Supplementary note: sequential substitutions in a nanobody against a cytosolic protein from Planococcaceae

The target is a cytosolic protein from Planococcaceae, and the sequence used may be one domain of it.

Target sequence: MKLINWSYAKRYNIKATFDEFPHVVVLFRQIGGYYFIYSMKGLTPEHVPGRREYVQMEYLLNKELGQLDAYLRRKSR

Starting nanobody, with both chains numbered sequentially: QVQLVESGGGLVQAGGSLTLSCVASGRTSSTYAMGWFRQAPGKEREFVAAIYRSDGSTNYADSVKGRFTISRDDAKNTVYLQMNSLKPEETAVYYCAALLPVGYNGASLLEYYWGQGTQVTVSS

In silico complex, binder last:
């Protein structure tokens, strides 16, 4: 899985797209200086991300933004 | 949670027809969509058809369009898959699936719940 694009959205949120889900816009919200998935737009029943894909998406975005260590500490709580 | 029980699988000759049923129980009012996947031996599970709860719109895999029809009976919490003009390559275990919201870090995200599967065998 690869992060394709990301941009800032309203209220400190980030929009991102990933190569394995090209029609899905993944929305991230900031919690404690790092980003968690909040919502997804453009989901279709034939290809829905599971929990493993959620973790991969969060990892890739937080790594891109330089927040990986903070994200990993948050996940361990 | 939701429980899904498939029925209607069996042996059918190529060109024949079969109807699968899936009875849902538990959090059925929370479903976003219900549908069918299938898995042949040695292959990954693949999408067949789905029906949205909100408006009853449908989505089909290209390989089954025009031959398969998904429908629902809300009073019985049941989803049906009518399969016509069956081909030997459609031999598989057919799984009912329900797409529901699940809690994730204070958010609500959609995930699939699965039935046990029902075997469909299409003989040539």
């Amino acid at each position: 899985m690869k992060l394709i694009n990301w941009s800032y959205a309203k209220r400190y949120n980030i929009k991102a797209t990933f190569d394995e889900f090209p029609h899905v816009v993944v929305l991230f919200r900031q919690i404690g200086g790092y980003y968690f998935i909040y919502s997804m737009k453009g989901l279709t029943p034939e290809h829905v991300p599971g929990r493993r894909e959620y973790v991969q998406m969060e990892y890739l975005l937080n790594k891109e933004l330089g927040q990986l260590d903070a994200y990993l500490r948050r996940k361990s709580r | 949670q939701v429980q899904l029980v498939e029925s209607g699988g069996g042996l059918v000759q190529a060109g024949g027809s079969l109807t699968l049923s899936c009875v849902a129980s538990g959090r059925t009012s929370s479903t976003y969509a219900m549908g069918w996947f299938r898995q042949a031996p040695g292959k990954e599970r693949e999408f067949v058809a789905a029906i949205y709860r909100s408006d009853g719109s449908t989505n089909y895999a290209d390989s089954v369009k025009g031959r398969f029809t998904i429908s629902r009976d809300d009073a019985k919490n049941t989803v049906y898959l009518q399969m016509n003009s069956l081909k030997p390559e459609e031999t598989a275990v057919y799984y009912c699936a329900a797409l529901l919201p699940v809690g994730y870090n204070g958010a609500s995200l959609l995930e699939y719940y699965w039935g046990q599967g029902t075997q469909v065998t299409v003989s040539s």

Every structure and every statement about binding below is computed, derived from how favorable a modeled interface appears, and none has been measured.

Round 1 combines alanine 50 to isoleucine, valine 102 to phenylalanine and asparagine 105 to histidine, and this set likely makes the binder, relative to the parent sequence, a tighter binder by prediction. In CDR2, residue 50 stays against the target's Pro45, now with a larger nonpolar side chain. In CDR3, Val102 only grazes the target's Arg51, whereas Phe102 rests on Tyr54. His105 keeps the contact with Phe36 and the backbone hydrogen bond to Arg29 that Asn105 makes. Binder Tyr104 gives up its contacts with Arg51 and Tyr54, and Tyr52 loosens from Pro45. The added nonpolar and aromatic surface may outweigh these losses, though the substitutions are not separated. All three carry forward.

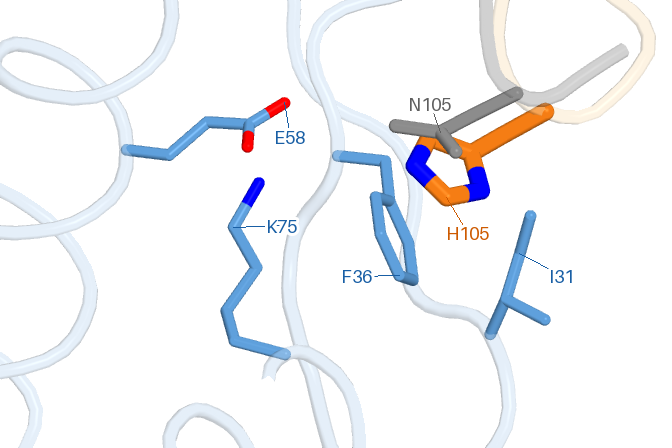
Asparagine 105 to histidine, with the old side chain in gray, the new one in orange and target residues, including Phe36 and Glu58, in blue. Throughout, dashed lines are the polar contacts of just the one model drawn; a bond that most other predictions lack is treated as absent in the text.

Round 2 tests isoleucine 50 to valine, tyrosine 52 to tryptophan and tyrosine 112 to glutamine. With all three in place, the binder is predicted to bind the target far worse. Val50 still touches the target's Pro45, and Trp52 meets that proline more fully than Tyr52 does. At the end of CDR3, however, Tyr112 uses its side chain to hydrogen-bond to the backbone of Pro45 while resting on Val48, and Gln112 keeps only the Val48 contact. Framework Phe47 also leaves Pro45. The lost hydrogen bond is a plausible contributor, but the trial does not isolate it. The parent sequence is unchanged.

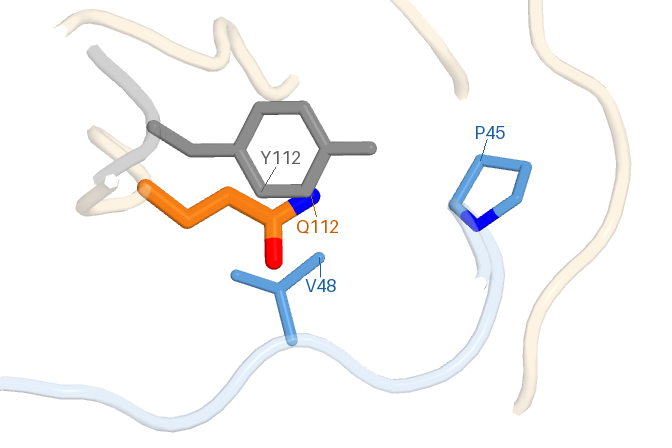
Tyrosine 112 to glutamine, shown with Pro45 and Val48 of the target.

Round 3 pairs tyrosine 52 to arginine with leucine 100 to valine. Set against the parent sequence, this variant's predicted binding to the target is found to be superior. The contacts offer little explanation: residue 52, in CDR2, grazes the target's Pro45 both before and after, and residue 100, in CDR3, has no lasting target contact in either form. Both substitutions are kept, without evidence as to which one matters.

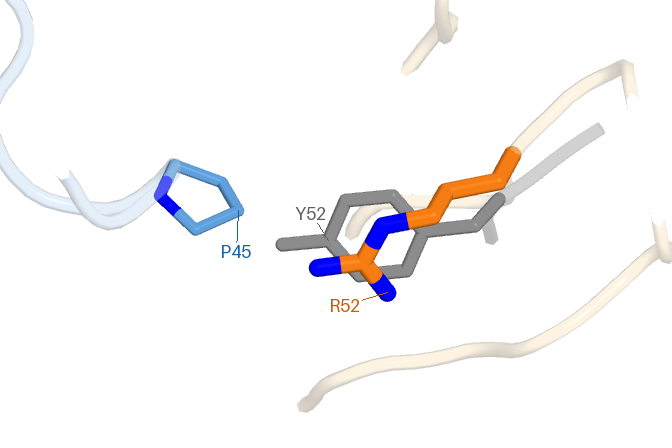
Tyrosine 52 to arginine, shown with Pro45 of the target.

Round 4 brings together isoleucine 50 to alanine, histidine 105 to asparagine and serine 108 to alanine. Compared with the parent sequence, the set is predicted to roughly preserve affinity for the target. Ala50 still meets the target's Pro45. Asn105 stays on Phe36, reaches Arg77 and forms a backbone hydrogen bond to Arg29. Residue 108 has no steady contact in either form. Arg52 now lies on Pro45, and Leu110 touches Leu43. These extra contacts bring no clear predicted gain, perhaps because smaller side chains at 50 and 105 offset them. The parent sequence keeps Ile50, His105 and Ser108.

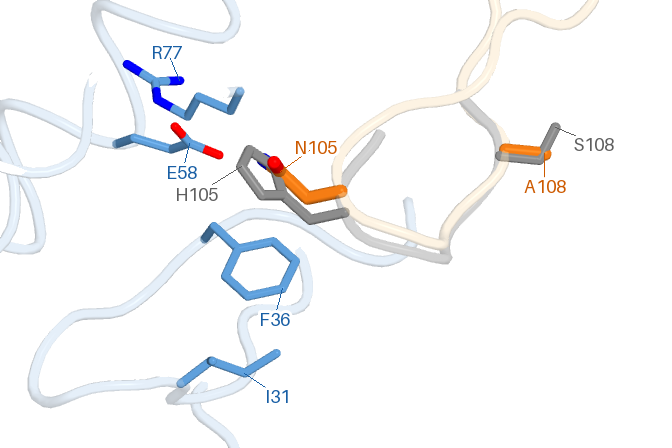
Histidine 105 to asparagine and serine 108 to alanine, shown with target residues including Phe36 and Arg77.

Round 5 changes three CDR3 residues: alanine 107 to aspartate, leucine 109 to isoleucine and glutamate 111 to tryptophan. Relative to the parent sequence, the set likely makes a far looser binder, as modeled. In the parent, Ala107 touches the target's Tyr38, Leu109 rests on Ile37 and Tyr54, and Glu111 forms a salt bridge with Arg51. The variant does not settle into a reliable arrangement, so its new contacts cannot be read. Tryptophan has no charge with which to replace the salt bridge, which may be part of the cost. None of the three is adopted.

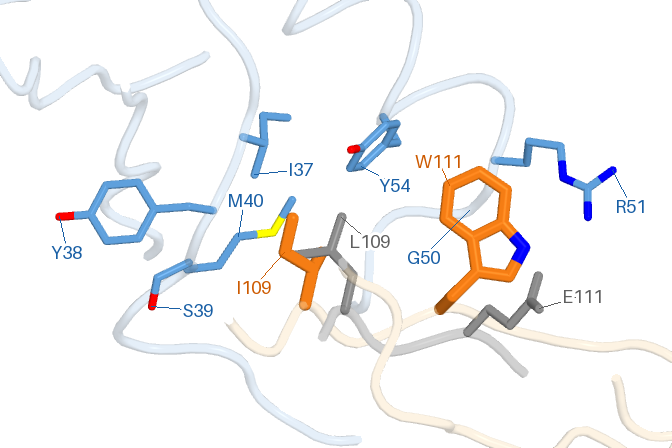
Leucine 109 to isoleucine and glutamate 111 to tryptophan, shown with target residues including Ile37, Arg51 and Tyr54.

Round 6 joins tyrosine 104 to glutamine with tyrosine 112 to tryptophan, and with both in place the binder is predicted to bind the target worse. Trp112 keeps the side-chain hydrogen bond to the backbone of Pro45, stays on Val48 and adds contact with Pro45 itself. Tyr104 rests on the target's Phe36 and Glu58 and hydrogen-bonds to Glu58, while Gln104 merely brushes Phe36. The losses at 104 seem the likelier cause, since the contacts at 112 are maintained or extended. Both tyrosines remain in the parent sequence.

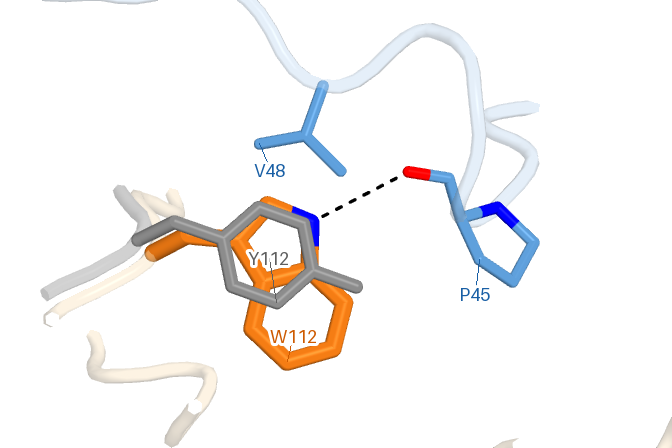
Tyrosine 112 to tryptophan, shown with Pro45 and Val48 of the target.

Round 7 applies tyrosine 104 to aspartate, leucine 110 to isoleucine and tyrosine 112 to serine. Set against the parent sequence, this variant's predicted binding is found to be far inferior. Ser112 hydrogen-bonds through its side chain to the backbone of Val48, Pro49 and Gly50, and Ile110 adds contact with Val48 while keeping its backbone hydrogen bond to Tyr54. Yet Asp104 loses the hydrogen bond to Glu58, Ile50 leaves Pro45 and Leu109 leaves Tyr54. Placing a negative charge near the target's Glu58 is probably unfavorable. The parent sequence stands.

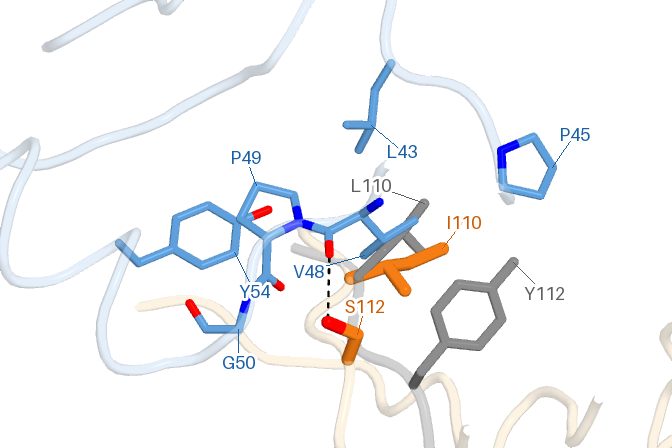
Tyrosine 112 to serine and leucine 110 to isoleucine, shown with target residues including Pro45, Val48, Pro49 and Tyr54.

Round 8 introduces threonine 31 to isoleucine in CDR1, serine 54 to lysine in CDR2 and tyrosine 104 to asparagine in CDR3. Compared with the parent sequence, the set is predicted to enhance affinity for the target. Residues 31 and 54 lack steady target contacts before and after. Asn104 gives up the tyrosine's contact with Phe36 but keeps a hydrogen bond to Glu58 and adds a side-chain hydrogen bond to the backbone of Ile37. His105 now touches Tyr34 and hydrogen-bonds to it. A compact polar side chain at 104 may suit this polar spot, although the other two substitutions could also contribute. All three join the parent sequence.

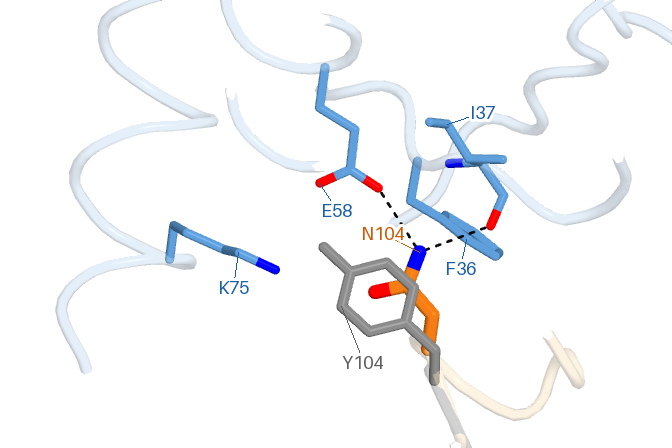
Tyrosine 104 to asparagine, shown with target residues including Phe36, Ile37 and Glu58.

Round 9 comprises isoleucine 50 to valine, leucine 99 to phenylalanine and serine 108 to glutamate. Together they likely make the binder, relative to the parent sequence, a far looser one by prediction. Ile50 rests on the target's Pro45, Leu99 on Val48, and Ser108 only skims Tyr38. No dependable placement emerges for the variant. Phenylalanine is bulkier than leucine and glutamate adds a charge, so either could disturb the fit, but the model does not show which does. The parent sequence is retained.

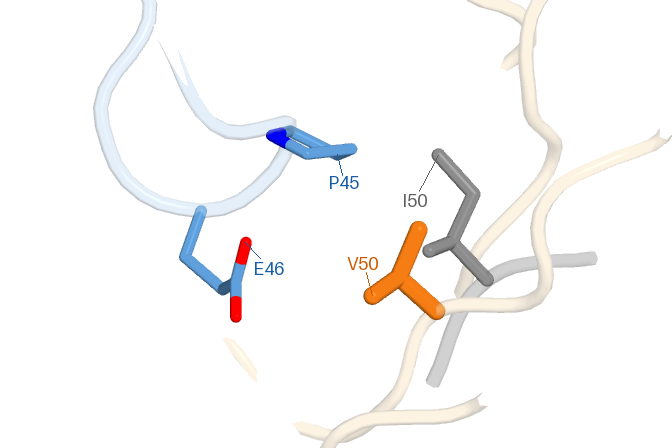
Isoleucine 50 to valine, shown with Pro45 and Glu46 of the target.

Round 10 couples isoleucine 50 to methionine with tyrosine 112 to phenylalanine, and with this pair in place the binder is predicted to bind the target far worse. The parent's Ile50 lies on Pro45, and its Tyr112 hydrogen-bonds to the backbone of Pro45 and rests on Val48. Phenylalanine keeps the aromatic ring but lacks the hydroxyl, so its side chain cannot make that hydrogen bond. This may matter, although methionine 50 changes at the same time and the modeled complex is too uncertain to apportion blame. Neither substitution is kept.

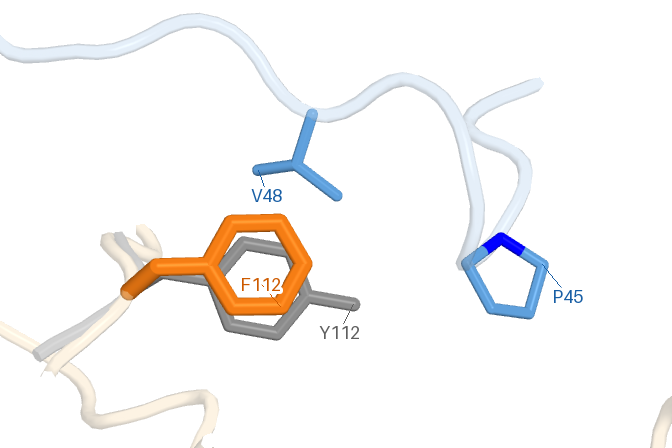
Tyrosine 112 to phenylalanine, shown with Pro45 and Val48 of the target.

Round 11 places leucine 109 to isoleucine, glutamate 111 to isoleucine and tyrosine 112 to leucine in CDR3. Against the parent sequence, the variant's predicted binding is found to be far inferior. Leu109 contacts the target's Ile37, Tyr38 and Tyr54, Glu111 pairs with Arg51, and Tyr112 hydrogen-bonds to the backbone of Pro45. Isoleucine 111 and leucine 112 have nonpolar side chains that can supply neither the charge nor the hydrogen bond, a likely handicap. The new pose is not trustworthy enough to say more, and the parent sequence is unaltered.

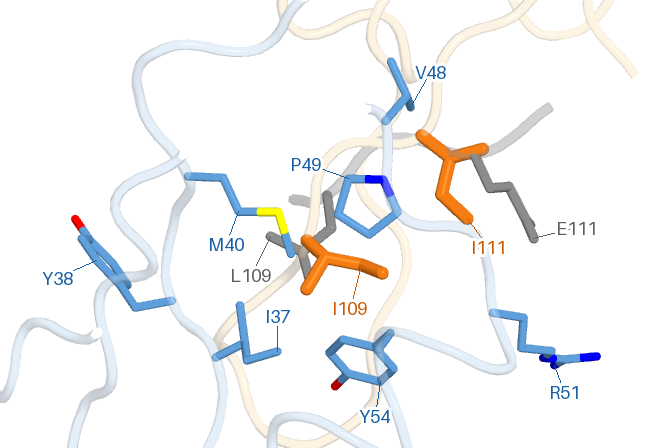
Leucine 109 to isoleucine and glutamate 111 to isoleucine, shown with target residues including Ile37, Tyr38, Arg51 and Tyr54.

Round 12 sets asparagine 104 to tyrosine beside glutamate 111 to serine. Compared with the parent sequence, the pair is predicted to reduce affinity for the target greatly. Tyr104 recovers contact with Phe36 but loses the hydrogen bonds to Glu58 and the backbone of Ile37, and His105 moves off Tyr34. Ser111 hydrogen-bonds to the backbone of Pro49 but no longer engages Arg51. The loss of polar and charged pairing may explain the decline, with the two positions' shares unresolved. Asn104 and Glu111 stay.

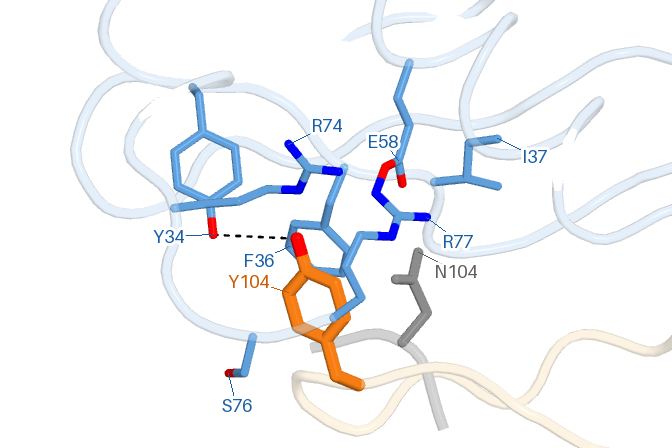
Asparagine 104 to tyrosine, shown with target residues including Tyr34, Phe36, Ile37 and Glu58.

Round 13 tries leucine 99 to tryptophan, phenylalanine 102 to leucine and asparagine 104 to arginine. As a group they likely make the binder, relative to the parent sequence, a far looser binder in the model. The parent's Leu99 rests on the target's Val48, Phe102 on Arg51 and Tyr54, and Asn104 hydrogen-bonds to Glu58 and the backbone of Ile37. Arginine carries a charge opposite to that of Glu58, so simple repulsion there does not account for the result. With no reliable pose, the cause stays open. The parent sequence persists.

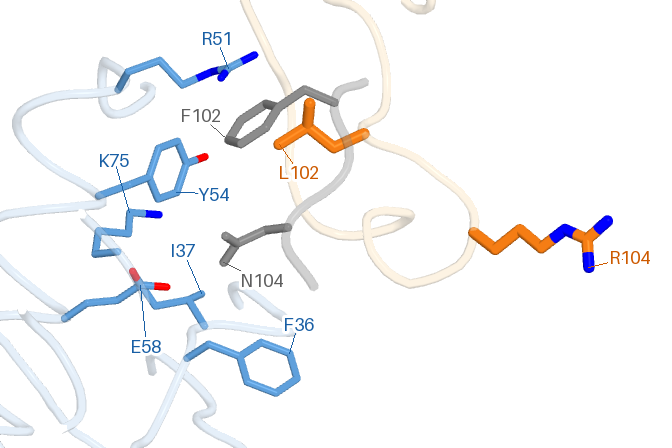
Asparagine 104 to arginine and phenylalanine 102 to leucine, laid onto the earlier design's pose with target residues including Ile37, Arg51, Tyr54 and Glu58.

Round 14 alters asparagine 104 to isoleucine, alanine 107 to methionine and tyrosine 112 to asparagine, and with these in place the binder is predicted to bind the target far worse. Isoleucine's side chain cannot replace the hydrogen bonds of Asn104 to Glu58 and the backbone of Ile37, which probably counts against it. Methionine is also much larger than the Ala107 that touches Tyr38, and Tyr112 is lost from Pro45 and Val48. The modeled arrangement is unreliable, so the contributions remain mixed. Nothing is carried forward.

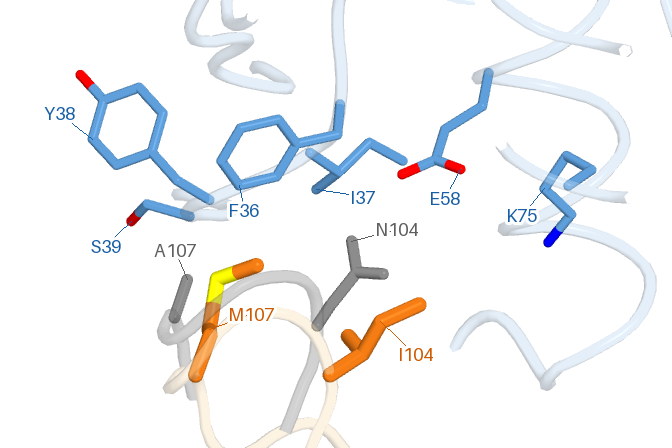
Alanine 107 to methionine and asparagine 104 to isoleucine, shown with target residues including Ile37, Tyr38 and Glu58.

Round 15 unites asparagine 104 to tyrosine with tyrosine 112 to tryptophan. Set against the parent sequence, the double variant's predicted binding is found to be far inferior. Trp112 again keeps the hydrogen bond to the backbone of Pro45 and contacts both Pro45 and Val48. Tyr104, however, only skims Phe36, without the hydrogen bonds of Asn104. His105 exchanges Tyr34 for Ile31, and Glu111 loosens from Arg51. Lost polar contacts around 104 and 105 are the more visible deficit. The parent sequence remains in force.

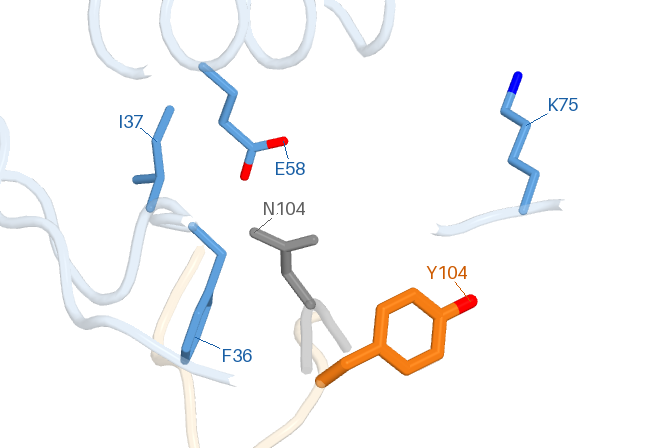
Asparagine 104 to tyrosine, shown with target residues including Phe36, Ile37 and Glu58.

Round 16 links asparagine 104 to tyrosine with histidine 105 to glycine. Compared with the parent sequence, the pair is predicted to reduce affinity for the target greatly. Here Tyr104 is well engaged: it touches Ile37, Tyr54, Val55 and Glu58, and hydrogen-bonds to Glu58 and the backbone of Val55. Gly105, by contrast, barely meets Phe36 and loses Tyr34 altogether. Glycine has no side chain to replace the histidine's, which may cost more than Tyr104 gains. Asn104 and His105 are retained.

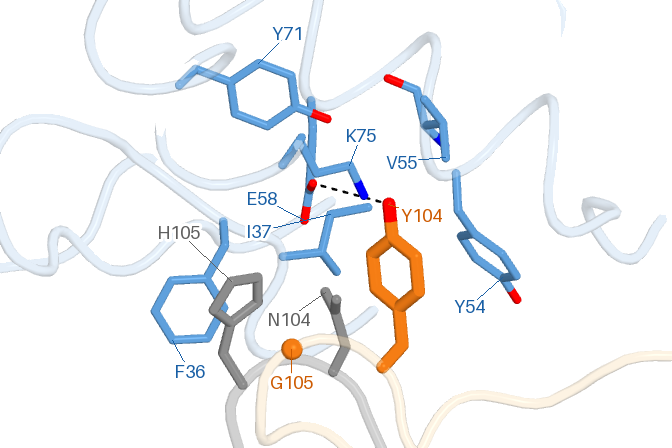
Asparagine 104 to tyrosine and histidine 105 to glycine, shown with target residues including Phe36, Tyr54, Val55 and Glu58.

Round 17 includes arginine 52 to leucine, leucine 99 to isoleucine and glutamate 111 to asparagine. This trio likely makes the binder, relative to the parent sequence, a far looser binder, according to the prediction. Arg52 only grazes Pro45 and Leu99 rests on Val48, whereas Glu111 forms a salt bridge with Arg51. Asparagine is polar but uncharged and cannot restore that salt bridge, a plausible part of the loss. The variant's placement is unconvincing, and the parent sequence is kept.

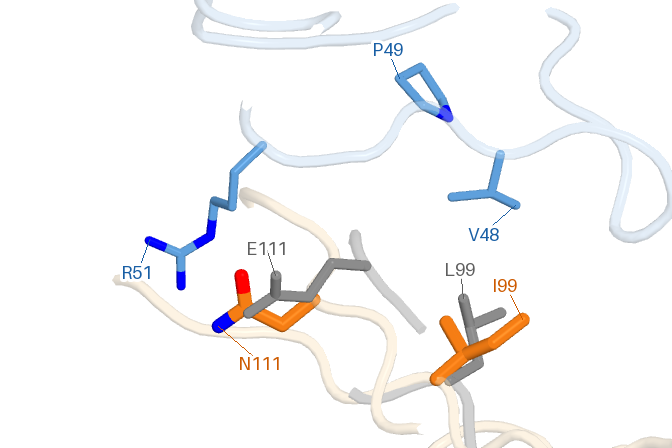
Glutamate 111 to asparagine and leucine 99 to isoleucine, laid onto the earlier design's pose with Val48, Pro49 and Arg51 of the target.

Round 18 makes isoleucine 50 to leucine, histidine 105 to proline and leucine 110 to threonine. With the three in place, the binder is predicted to bind the target far worse. His105 hydrogen-bonds to Tyr34 and rests on Tyr34 and Phe36, Ile50 lies on Pro45, and Leu110 makes a backbone hydrogen bond to Tyr54. Proline's side chain cannot reproduce the histidine's hydrogen bond, a possible factor, but the model gives no dependable pose with which to separate the three. The parent sequence is again unchanged.

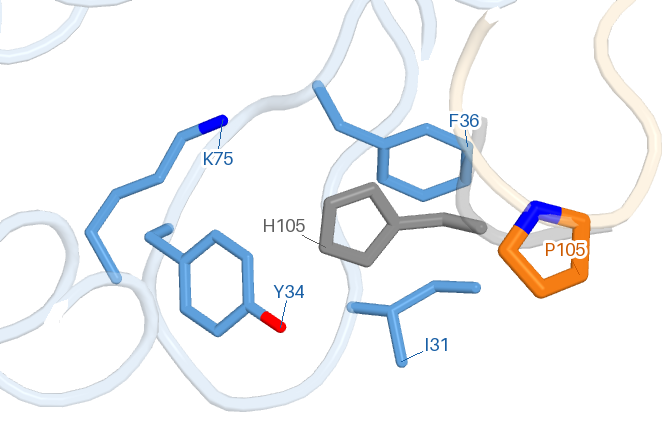
Histidine 105 to proline, shown with target residues including Ile31, Tyr34 and Phe36.

The best design overall is therefore the parent sequence established in round 8. It differs from the start by isoleucine 31, isoleucine 50, arginine 52, lysine 54, valine 100, phenylalanine 102, asparagine 104 and histidine 105, and is predicted to bind far better than the starting nanobody.

Final nanobody: QVQLVESGGGLVQAGGSLTLSCVASGRTSSIYAMGWFRQAPGKEREFVAIIRRKDGSTNYADSVKGRFTISRDDAKNTVYLQMNSLKPEETAVYYCAALVPFGNHGASLLEYYWGQGTQVTVSS

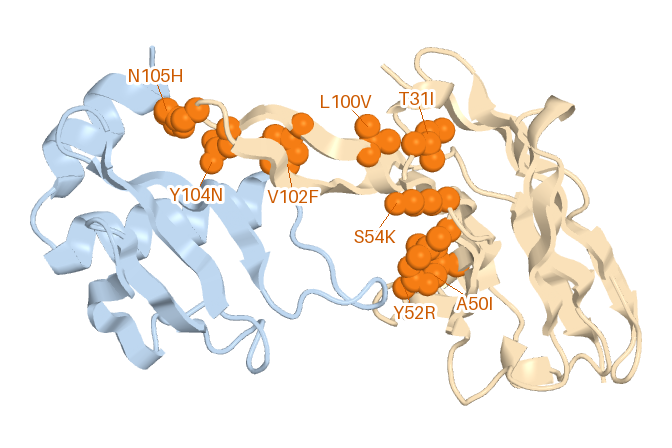
The whole final complex, with the target in pale blue, the binder in pale orange and the side chains that differ from the start as orange spheres.

Taken together, the predictions favor a binder that meets this target mainly through CDR3, with CDR2 and framework Phe47 covering Pro45. Glu111 appears to be an anchor: it pairs with Arg51, and every group that replaces it fares far worse, though never with that change alone. Tyr112 combines an aromatic ring with a hydrogen bond to the backbone of Pro45. Each group that replaces it also loses ground, but tryptophan preserves those contacts, so its failures may owe more to its partners.

At 104, the predictions favor a compact polar side chain that can reach Glu58 and the backbone of Ile37. Asparagine does this, while aspartate brings an unfavorable charge; glutamine, arginine, isoleucine and a return to tyrosine all appear in losing groups. At 105, histidine suits the neighboring Tyr34 and Phe36. Asparagine is tolerated in one earlier combination, whereas glycine and proline are best avoided.

The nonpolar contacts call for restraint. Leu99 against Val48, Ala107 against Tyr38 and Leu109 against Ile37, Tyr38 and Tyr54 are best left alone, since no tested group that changes them improves the prediction. Phenylalanine at 102 is favored beside Tyr54. At 50, isoleucine is the safe choice against Pro45; alanine passes in one combination, and valine, leucine and methionine are unproven because they appear only in losing groups. The benefits linked to positions 31, 52, 54 and 100 have no clear basis in contacts and should be treated as tentative.